# Reading a minibinder interface with a UBA domain-containing protein

The starting design is a 92-residue helical minibinder that lies against a largely helical surface of its target, a UBA domain-containing protein from leotiomyceta.

Target sequence: MSQSVLDQLLEMGFDKQRAQLAVKKSDGLPDAMDWLEKNQDTDLEELLAEEEAGPSVSKVEGDVVAMSLVCNECNKKFRSQREAEFHANKSGHSDFAESTEEIAPLTAEEKQQRLAELREKVKAKRANQAVVDKEEQKRNEVRFVFWNNLIF

Starting binder sequence: SEDAEELKYLLLLMDRVLFKQARKNGGGPLPENTQKFTKAIMKRIVKLARKRGVDVDRLRRAYDEFIEKAKKGFSEESVFLFFYTMFKIIYN

The two are predicted to dock like this:
């Protein structure tokens, strides 16, 4: 009985949500793994924003969060642990506290603007990746012919 | 067969990933994320190679030896030699 591509990716150690996207965007295990490699630098939030055909305010960070985090070093507030971790990685700040002060929910207009910003960021990455992929494809074809002649 | 084509594709995928890293790193050490990615590919390669009757212990040793050296540094030549060894184990 053949094992599904998703199950194979999970067995190999890939994140479930990334693996699910890879399976959806590709045909078979090898293609899915190529997708995973190319998209390892794209945040999951960006990938999910791209997956939506139209705007979806339910996927955009901005809903009221019962617990928010604040960086005691710069007083920036974050809606999720992931945002706080990203800030810590970029800034080197590590002193966070849970806040009882709720971050105000984004308006529908602000949610749409945030979603549009995420989509533009991904669009720019895809445009640059398309150029890089074309160059890499040419090199890969040369290496494919090389191995075919030497081994296959 | 589908398994034979998948095995070939995975080997070529791993080759182009490592070759790309060798070009980018200029002889530096193999990044940890690339180590993790190739380890995942190797798990699948070993599974498929075992079905062909390949000496998978020899295959794993070749991979482990390459990775241990690559943590200190690697080049396009070292990637070529590693894959030549891998292909000979599998297809010879």
């Amino acid at each position: 009985m053949s094992q599904s591509v998703l199950d194979q990716l999970l067995e190999m150690g890939f994140d479930k949500q990334r693996a699910q996207l890879a399976v959806k965007k590709s045909d078979g295990l090898p293609d899915a793994m190529d997708w995973l490699e190319k998209n390892q630098d794209t945040d999951l939030e960006e990938l999910l924003a791209e997956e939506e055909a139209g705007p979806s305010v339910s996927k955009v960070e901005g809903d009221v969060v019962a617990m928010s985090l604040v960086c005691n070093e710069c007083n920036k507030k974050f809606r999720s642990q992931r945002e706080a971790e990203f800030h810590a990685n970029k800034s080197g700040h590590s002193d966070f506290a849970e806040s009882t002060e709720e971050i105000a929910p984004l308006t529908a207009e602000e949610k749409q603007q945030r979603l549009a910003e995420l989509r533009e960021k991904v669009k720019a990455k895809r445009a640059n990746q398309a150029v890089v992929d074309k160059e890499e494809q040419k090199r890969n074809e040369v290496r494919f012919v090389f191995w075919n002649n030497l081994i296959f | 067969s589908e398994d034979a084509e998948e095995l070939k594709y995975l080997l070529l995928l791993m080759d182009r990933v490592l070759f790309k890293q060798a070009r980018k790193n200029g002889g530096g050490p193999l990044p940890e994320n690339t180590q993790k990615f190739t380890k995942a590919i190797m798990k699948r390669i070993v599974k498929l190679a075992r079905k062909r009757g390949v000496d998978v212990d020899r295959l794993r040793r070749a991979y482990d030896e390459f990775i241990e050296k690559a943590k200190k540094g690697f080049s396009e030549e070292s990637v070529f030699l590693f894959f030549y060894t891998m292909f000979k184990i599998i297809y010879n």

Binder helix 2 covers a hydrophobic patch formed by target M12, F14, M33 and L36, while helix 4 gathers aromatic side chains around target W147, I151 and F152. Helix 1 spans both regions, with binder D15, R16 and K20 forming salt bridges to target R143, D34 and E37, respectively.

Each candidate makes substitutions in the template, meaning the best design so far. All structures and binding effects here are computed, not measured, and may be mistaken.

## K8V + Y9V + L12V

What happens when three helix 1 residues become valine?

Prediction: The candidate ranks worse, and the starting design remains the template. There, binder K8 hydrogen-bonds to target N148, Y9 rests on target P30, and L12 meets target F144 and W147. The candidate cannot be placed reliably, so its contacts are unknown. Valine's short reach and modest helix propensity may both contribute.

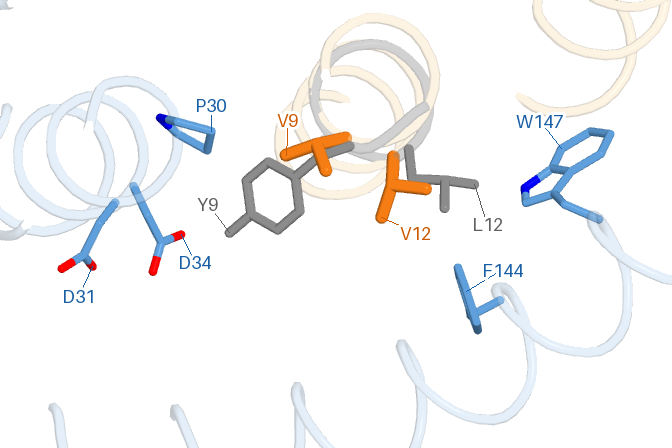
Binder L12V and Y9V near target P30, D34, F144 and W147, with old side chains gray, new ones orange and target residues blue. Throughout, dashed lines are the polar contacts of just the one model drawn; a bond that most other predictions lack is treated as absent in the text.

## F87L

How does leucine compare with phenylalanine at this helix 4 position?

Prediction: It ranks better, and F87L enters the template. Leucine touches the same target residues as the ring did: W147, I151 and F152. Elsewhere, binder N33 gains a hydrogen bond to target D41, K43 meets target M12, and K47 pairs with target E11. The smaller side chain may let the whole binder settle more favorably.

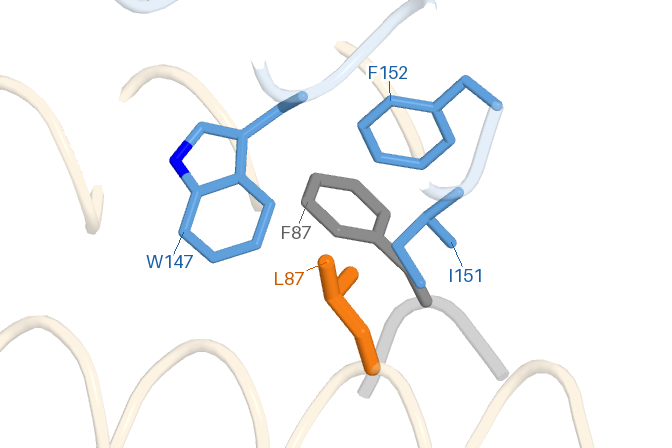
Binder F87L beside target W147, I151 and F152.

## A40F + K43M

What follows from putting phenylalanine and methionine on helix 2?

Prediction: The pair is predicted to weaken binding greatly and is dropped. In the template, binder A40 sits against target M12 and F14, and K43 also touches that methionine. No dependable complex emerges for the candidate. A ring in place of a methyl group plausibly crowds the patch, though K43M could share the blame.

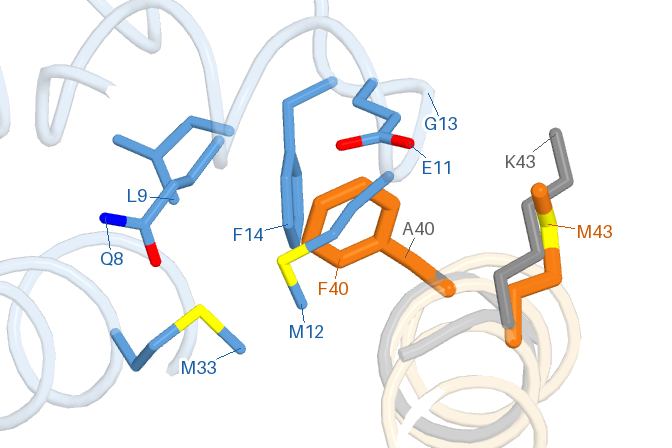
Binder A40F and K43M, laid onto the template's pose, near target E11, M12, F14 and M33.

## F19Y + T34R

How does the design fare with an added hydroxyl on helix 1 and an arginine on helix 2?

Prediction: The predicted effect is positive, and both substitutions carry forward. Binder Y19 lies against target R143, as phenylalanine did. Whereas T34 only grazed target Q40, R34 rests against it and forms a salt bridge with target D41. Binder Y9 and R16 also gain polar contacts, while D15 and F37 lose some packing. The charge pair at position 34 is a likely contributor, but its effect is not isolated.

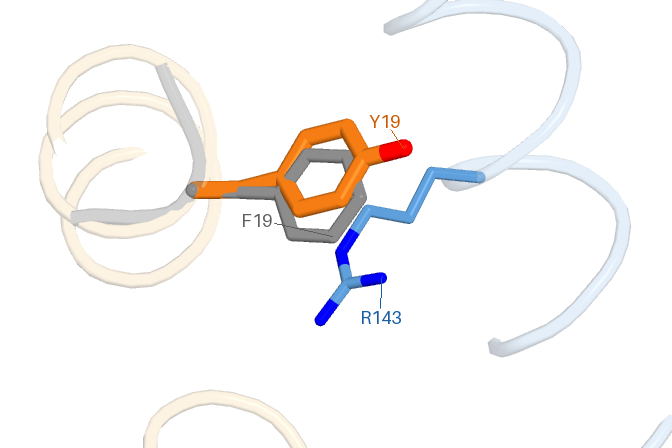
Binder F19Y next to target R143.

## D15K + R34Y

What comes of reversing a charge on helix 1 while placing tyrosine on helix 2?

Prediction: This candidate ranks far worse, so the template stands. It removes the salt bridges from binder D15 to target R143 and from binder R34 to target D41, and its own placement is uncertain. Lysine may also be repelled by the target arginine.

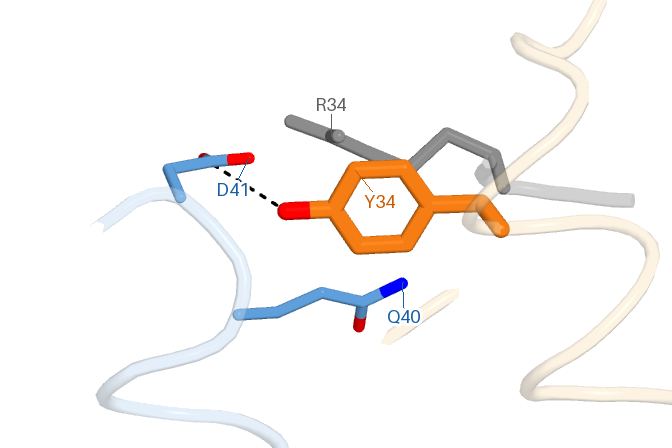
Binder R34Y with target Q40 and D41.

## E6M + L12F

What do methionine and phenylalanine do early in helix 1?

Prediction: Together they are predicted to strengthen binding, and both join the template. Binder E6 hardly reached target L29, but M6 lies against target L29 and P30. Binder F12 keeps leucine's contacts with target F144, W147 and F152. Fuller coverage of these hydrophobic surfaces may outweigh the loss of binder D15's hydrogen bond to target W147 and R16's salt bridge to target E37.

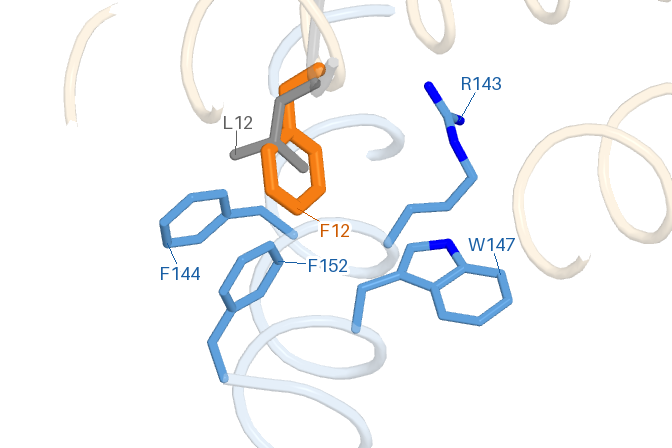
Binder L12F among target R143, F144, W147 and F152.

## R34H + F37M

Does the ranking move with histidine and methionine on helix 2?

Prediction: It stays about level, and the template is kept. Binder H34 still touches target Q40 and replaces the salt bridge to target D41 with a hydrogen bond. Binder M37 retains the ring's contacts with target F14, L36 and E37 and adds Q40. Each replacement seems able to do much of its predecessor's job.

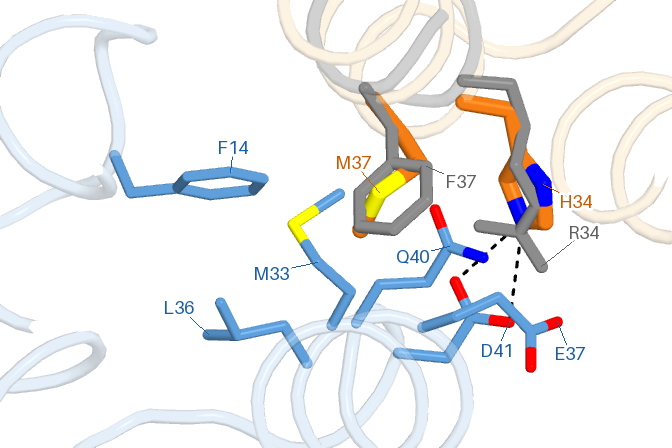
Binder F37M and R34H near target F14, L36, E37, Q40 and D41.

## R23E + R44W + Y91L

What is the net effect of these substitutions across helices 1, 2 and 4?

Prediction: The candidate ranks worse and is set aside. Binder E23 turns a like-charge encounter with target R139 into a salt bridge, but gives up R23's pairing with target E136. Binder W44 touches more of the surface around target M12, yet loses the hydrogen bond to target Q8. Binder L91 keeps target F152 but loses I151. The losses apparently outweigh the gains, with no single cause identifiable.

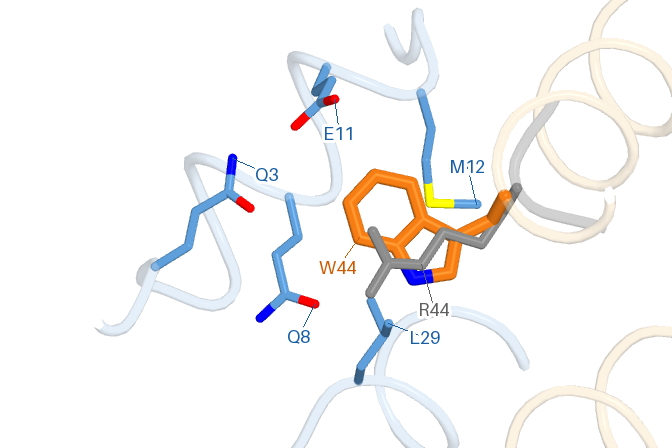
Binder R44W beside target Q8, E11, M12 and L29.

## R34N + L87W

How do asparagine on helix 2 and tryptophan on helix 4 fare together?

Prediction: The predicted effect is strongly negative, and neither is kept. Binder N34 loses the salt bridge to target D41 and only brushes Q40. Despite its size, binder W87 touches just target I151, where leucine also met W147. The bulky ring may fit poorly, compounding the lost charge pair.

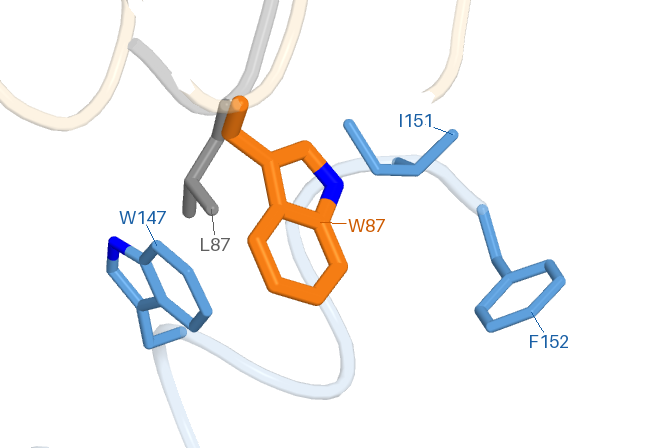
Binder L87W with target W147, I151 and F152.

## Y9F + L87R + Y91A

What happens when helix 1 loses a hydroxyl and helix 4 takes arginine and alanine?

Prediction: Predicted binding is essentially unchanged, as is the choice of template. Binder F9 still touches target P30 but loses tyrosine's hydrogen bonds to that residue's backbone and to target D34. Binder A91 gives up most contact with the target's end. Binder R87 leaves target I151, lies along F146, W147 and L150, and hydrogen-bonds to the F146 backbone. These gains, with binder A4 and L7 now reaching target F152, may offset the losses.

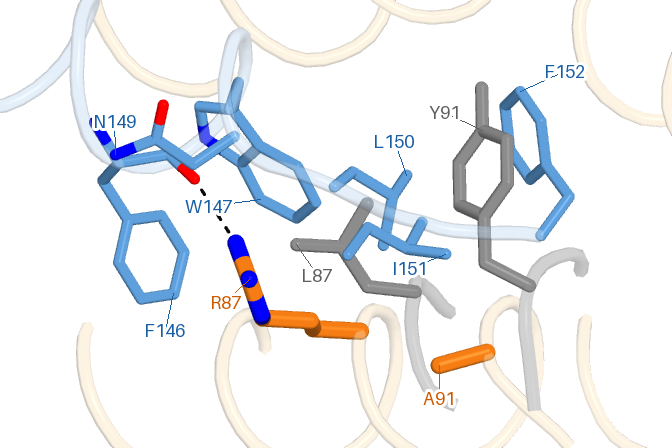
Binder L87R and Y91A near target F146, W147, L150, I151 and F152.

## Y19M + R44F

How does the design respond to methionine on helix 1 and phenylalanine on helix 2?

Prediction: The substitutions are predicted to weaken binding and are not adopted. Binder M19 keeps target R143 but loses tyrosine's contact with target R139. Binder F44 touches target M12 and L29 without arginine's hydrogen bond to target Q8. Tryptophan lost that bond too, which hints that it matters, although neither aromatic is tested alone.

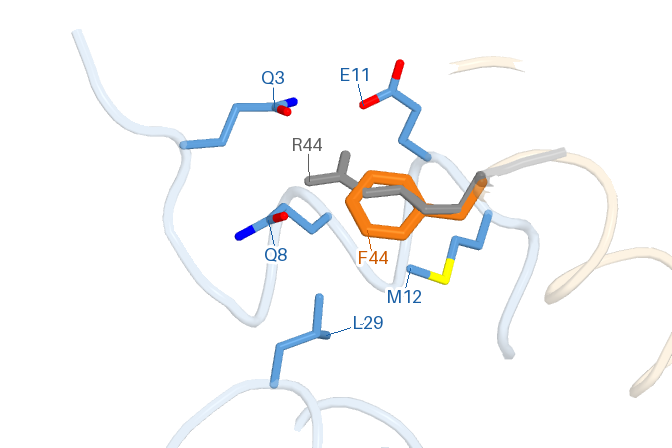
Binder R44F among target Q8, E11, M12 and L29.

## Y9R + F12L

What if helix 1 takes arginine at position 9 and returns to leucine at 12?

Prediction: The result ranks far worse, leaving the template in place. Binder R9 keeps only the packing against target P30, losing tyrosine's hydrogen bonds and its contacts with target M33 and D34. Binder L12 touches target W147 but no longer F144 or F152. Thinning the contacts with both target regions at once may explain the size of the drop.

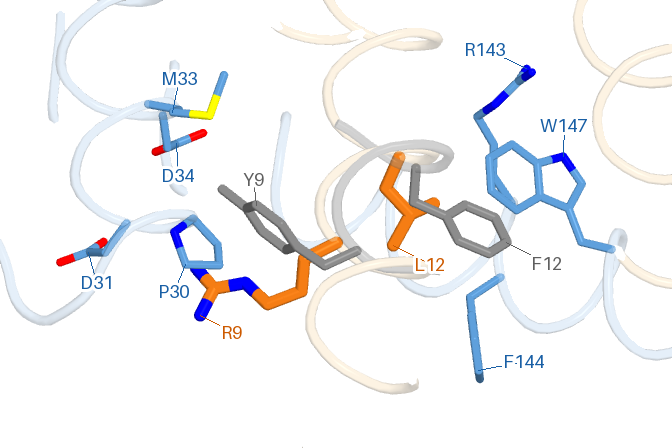
Binder Y9R and F12L near target P30, M33, D34, F144 and W147.

## I41M

Does exchanging one hydrophobic residue for another on helix 2 matter?

Prediction: I41M is predicted to weaken binding sharply, so isoleucine stays. Both side chains make only glancing contact with target M12 and M33, so the contacts do not explain the result. Isoleucine might instead support the binder's own fold.

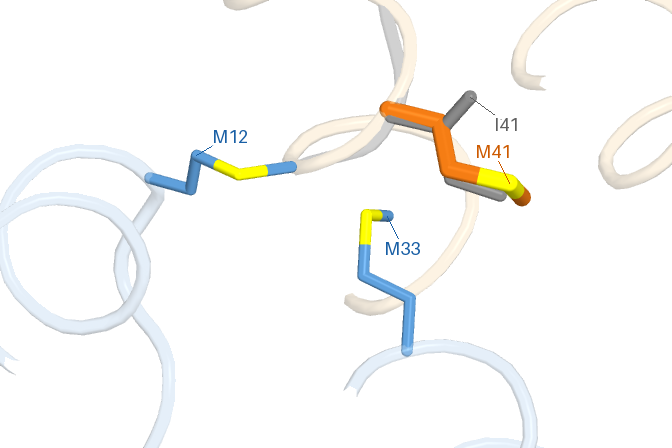
Binder I41M beside target M12 and M33.

## D15F + R34Q

What follows when charged residues on helices 1 and 2 become phenylalanine and glutamine?

Prediction: The candidate ranks far worse and is discarded. The template's salt bridges to target R143 and D41 cannot form, and no trustworthy arrangement replaces them. Excess bulk at binder position 15 or the lost charge at 34 could be responsible.

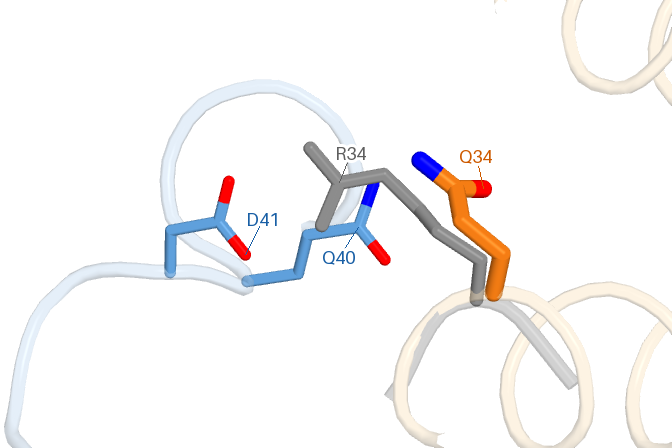
Binder R34Q next to target Q40 and D41.

## K8A + L10I + D15N

How do alanine, isoleucine and asparagine fare on helix 1?

Prediction: Their predicted effect is strongly negative, and the template holds. In it, binder K8 touches target F144 and F152 and hydrogen-bonds to N148, binder L10 skims target M33, and binder D15 pairs with target R143. The candidate's position on the target is too uncertain to show which change matters most.

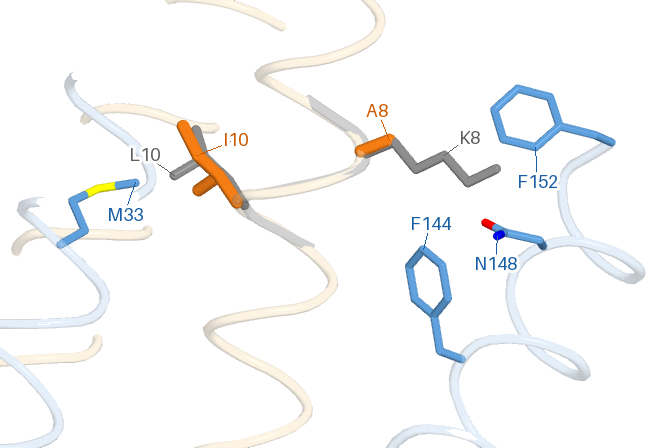
Binder K8A and L10I with target M33, F144, N148 and F152.

## D15S + Y19F + F83M

What results from serine and phenylalanine on helix 1, with methionine on helix 4?

Prediction: This combination ranks better and becomes the template. Binder S15 trades the salt bridge with target R143 for a hydrogen bond to target N140 and contact with F144. Binder F19 keeps target R143 and exchanges R139 for W147, which binder M83 touches just as F83 did.

Helix 1 appears to shift: binder L11 reaches target F144 and the F12 backbone hydrogen-bonds to target N140, while binder K8 loses its contacts. The salt bridge at position 15 is therefore dispensable in this setting. Serine's small size may allow the new fit, though the credit belongs to the set.

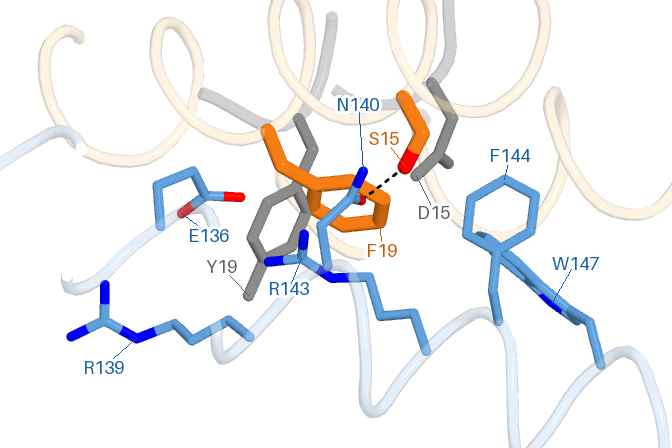
Binder Y19F and D15S near target R139, N140, R143, F144 and W147.

## R34D + L87V

What do aspartate on helix 2 and valine on helix 4 bring?

Prediction: They are predicted to weaken binding greatly, and neither carries forward. Binder D34 hydrogen-bonds to target Q40, but puts a negative charge near target D41, arginine's former partner. Binder V87 keeps target W147 and I151 while losing F144, and binder Y9 and L11 also lose packing. Charge mismatch and shorter reach may both contribute.

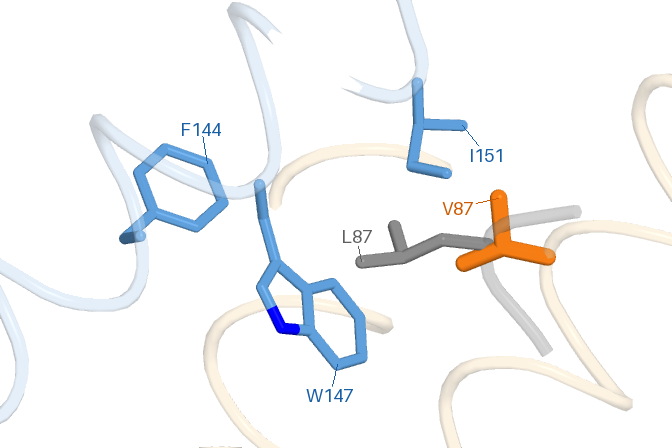
Binder L87V beside target F144, W147 and I151.

## The final design and what the target favors

The best design carries E6M + L12F + D15S + T34R + F83M + F87L, with position 19 back at its original phenylalanine. It ranks far better than the start, and its interface is modelled with confidence.

Final binder sequence: SEDAEMLKYLLFLMSRVLFKQARKNGGGPLPENRQKFTKAIMKRIVKLARKRGVDVDRLRRAYDEFIEKAKKGFSEESVFLFMYTMLKIIYN

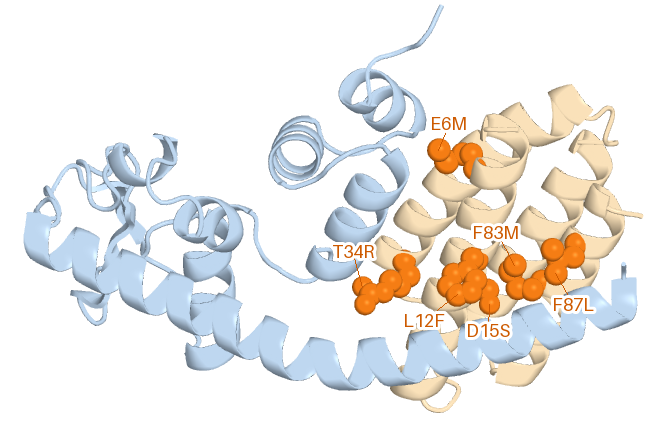
The whole final complex, with the target pale blue, the binder pale orange and side chains that differ from the start as orange spheres.

The predictions favor well-fitted hydrophobic coverage of both target regions. Around target F144, W147 and I151, that means aromatic binder residues at 12, 19, 80 and 84, with methionine at 83 and leucine at 87. Leucine there is the only gain shown in isolation; tryptophan and valine appear in much poorer candidates, while arginine is tolerated in one combination. Across target M12, F14 and L29 to L36, the favored binder has M6, Y9, L13, phenylalanine or possibly methionine at 37, and a small alanine at 40.

Around this packing, the predictions favor complementary polar groups. Binder R16, K20, R34 and K47 meet acidic target residues, including D34, E37, D41 and E11. Binder position 34 does best with a side chain that engages target D41, as arginine and histidine do. Binder R44 supplies a hydrogen bond to target Q8, and a small serine at 15 supplies one to target N140.

The predictions disfavor methionine in place of binder I41. Less certainly, because these substitutions come in combinations, they argue against bulk at 40, aromatics at 44, an acid at 34, lysine, phenylalanine or asparagine at 15, and several valines along the contact face of helix 1.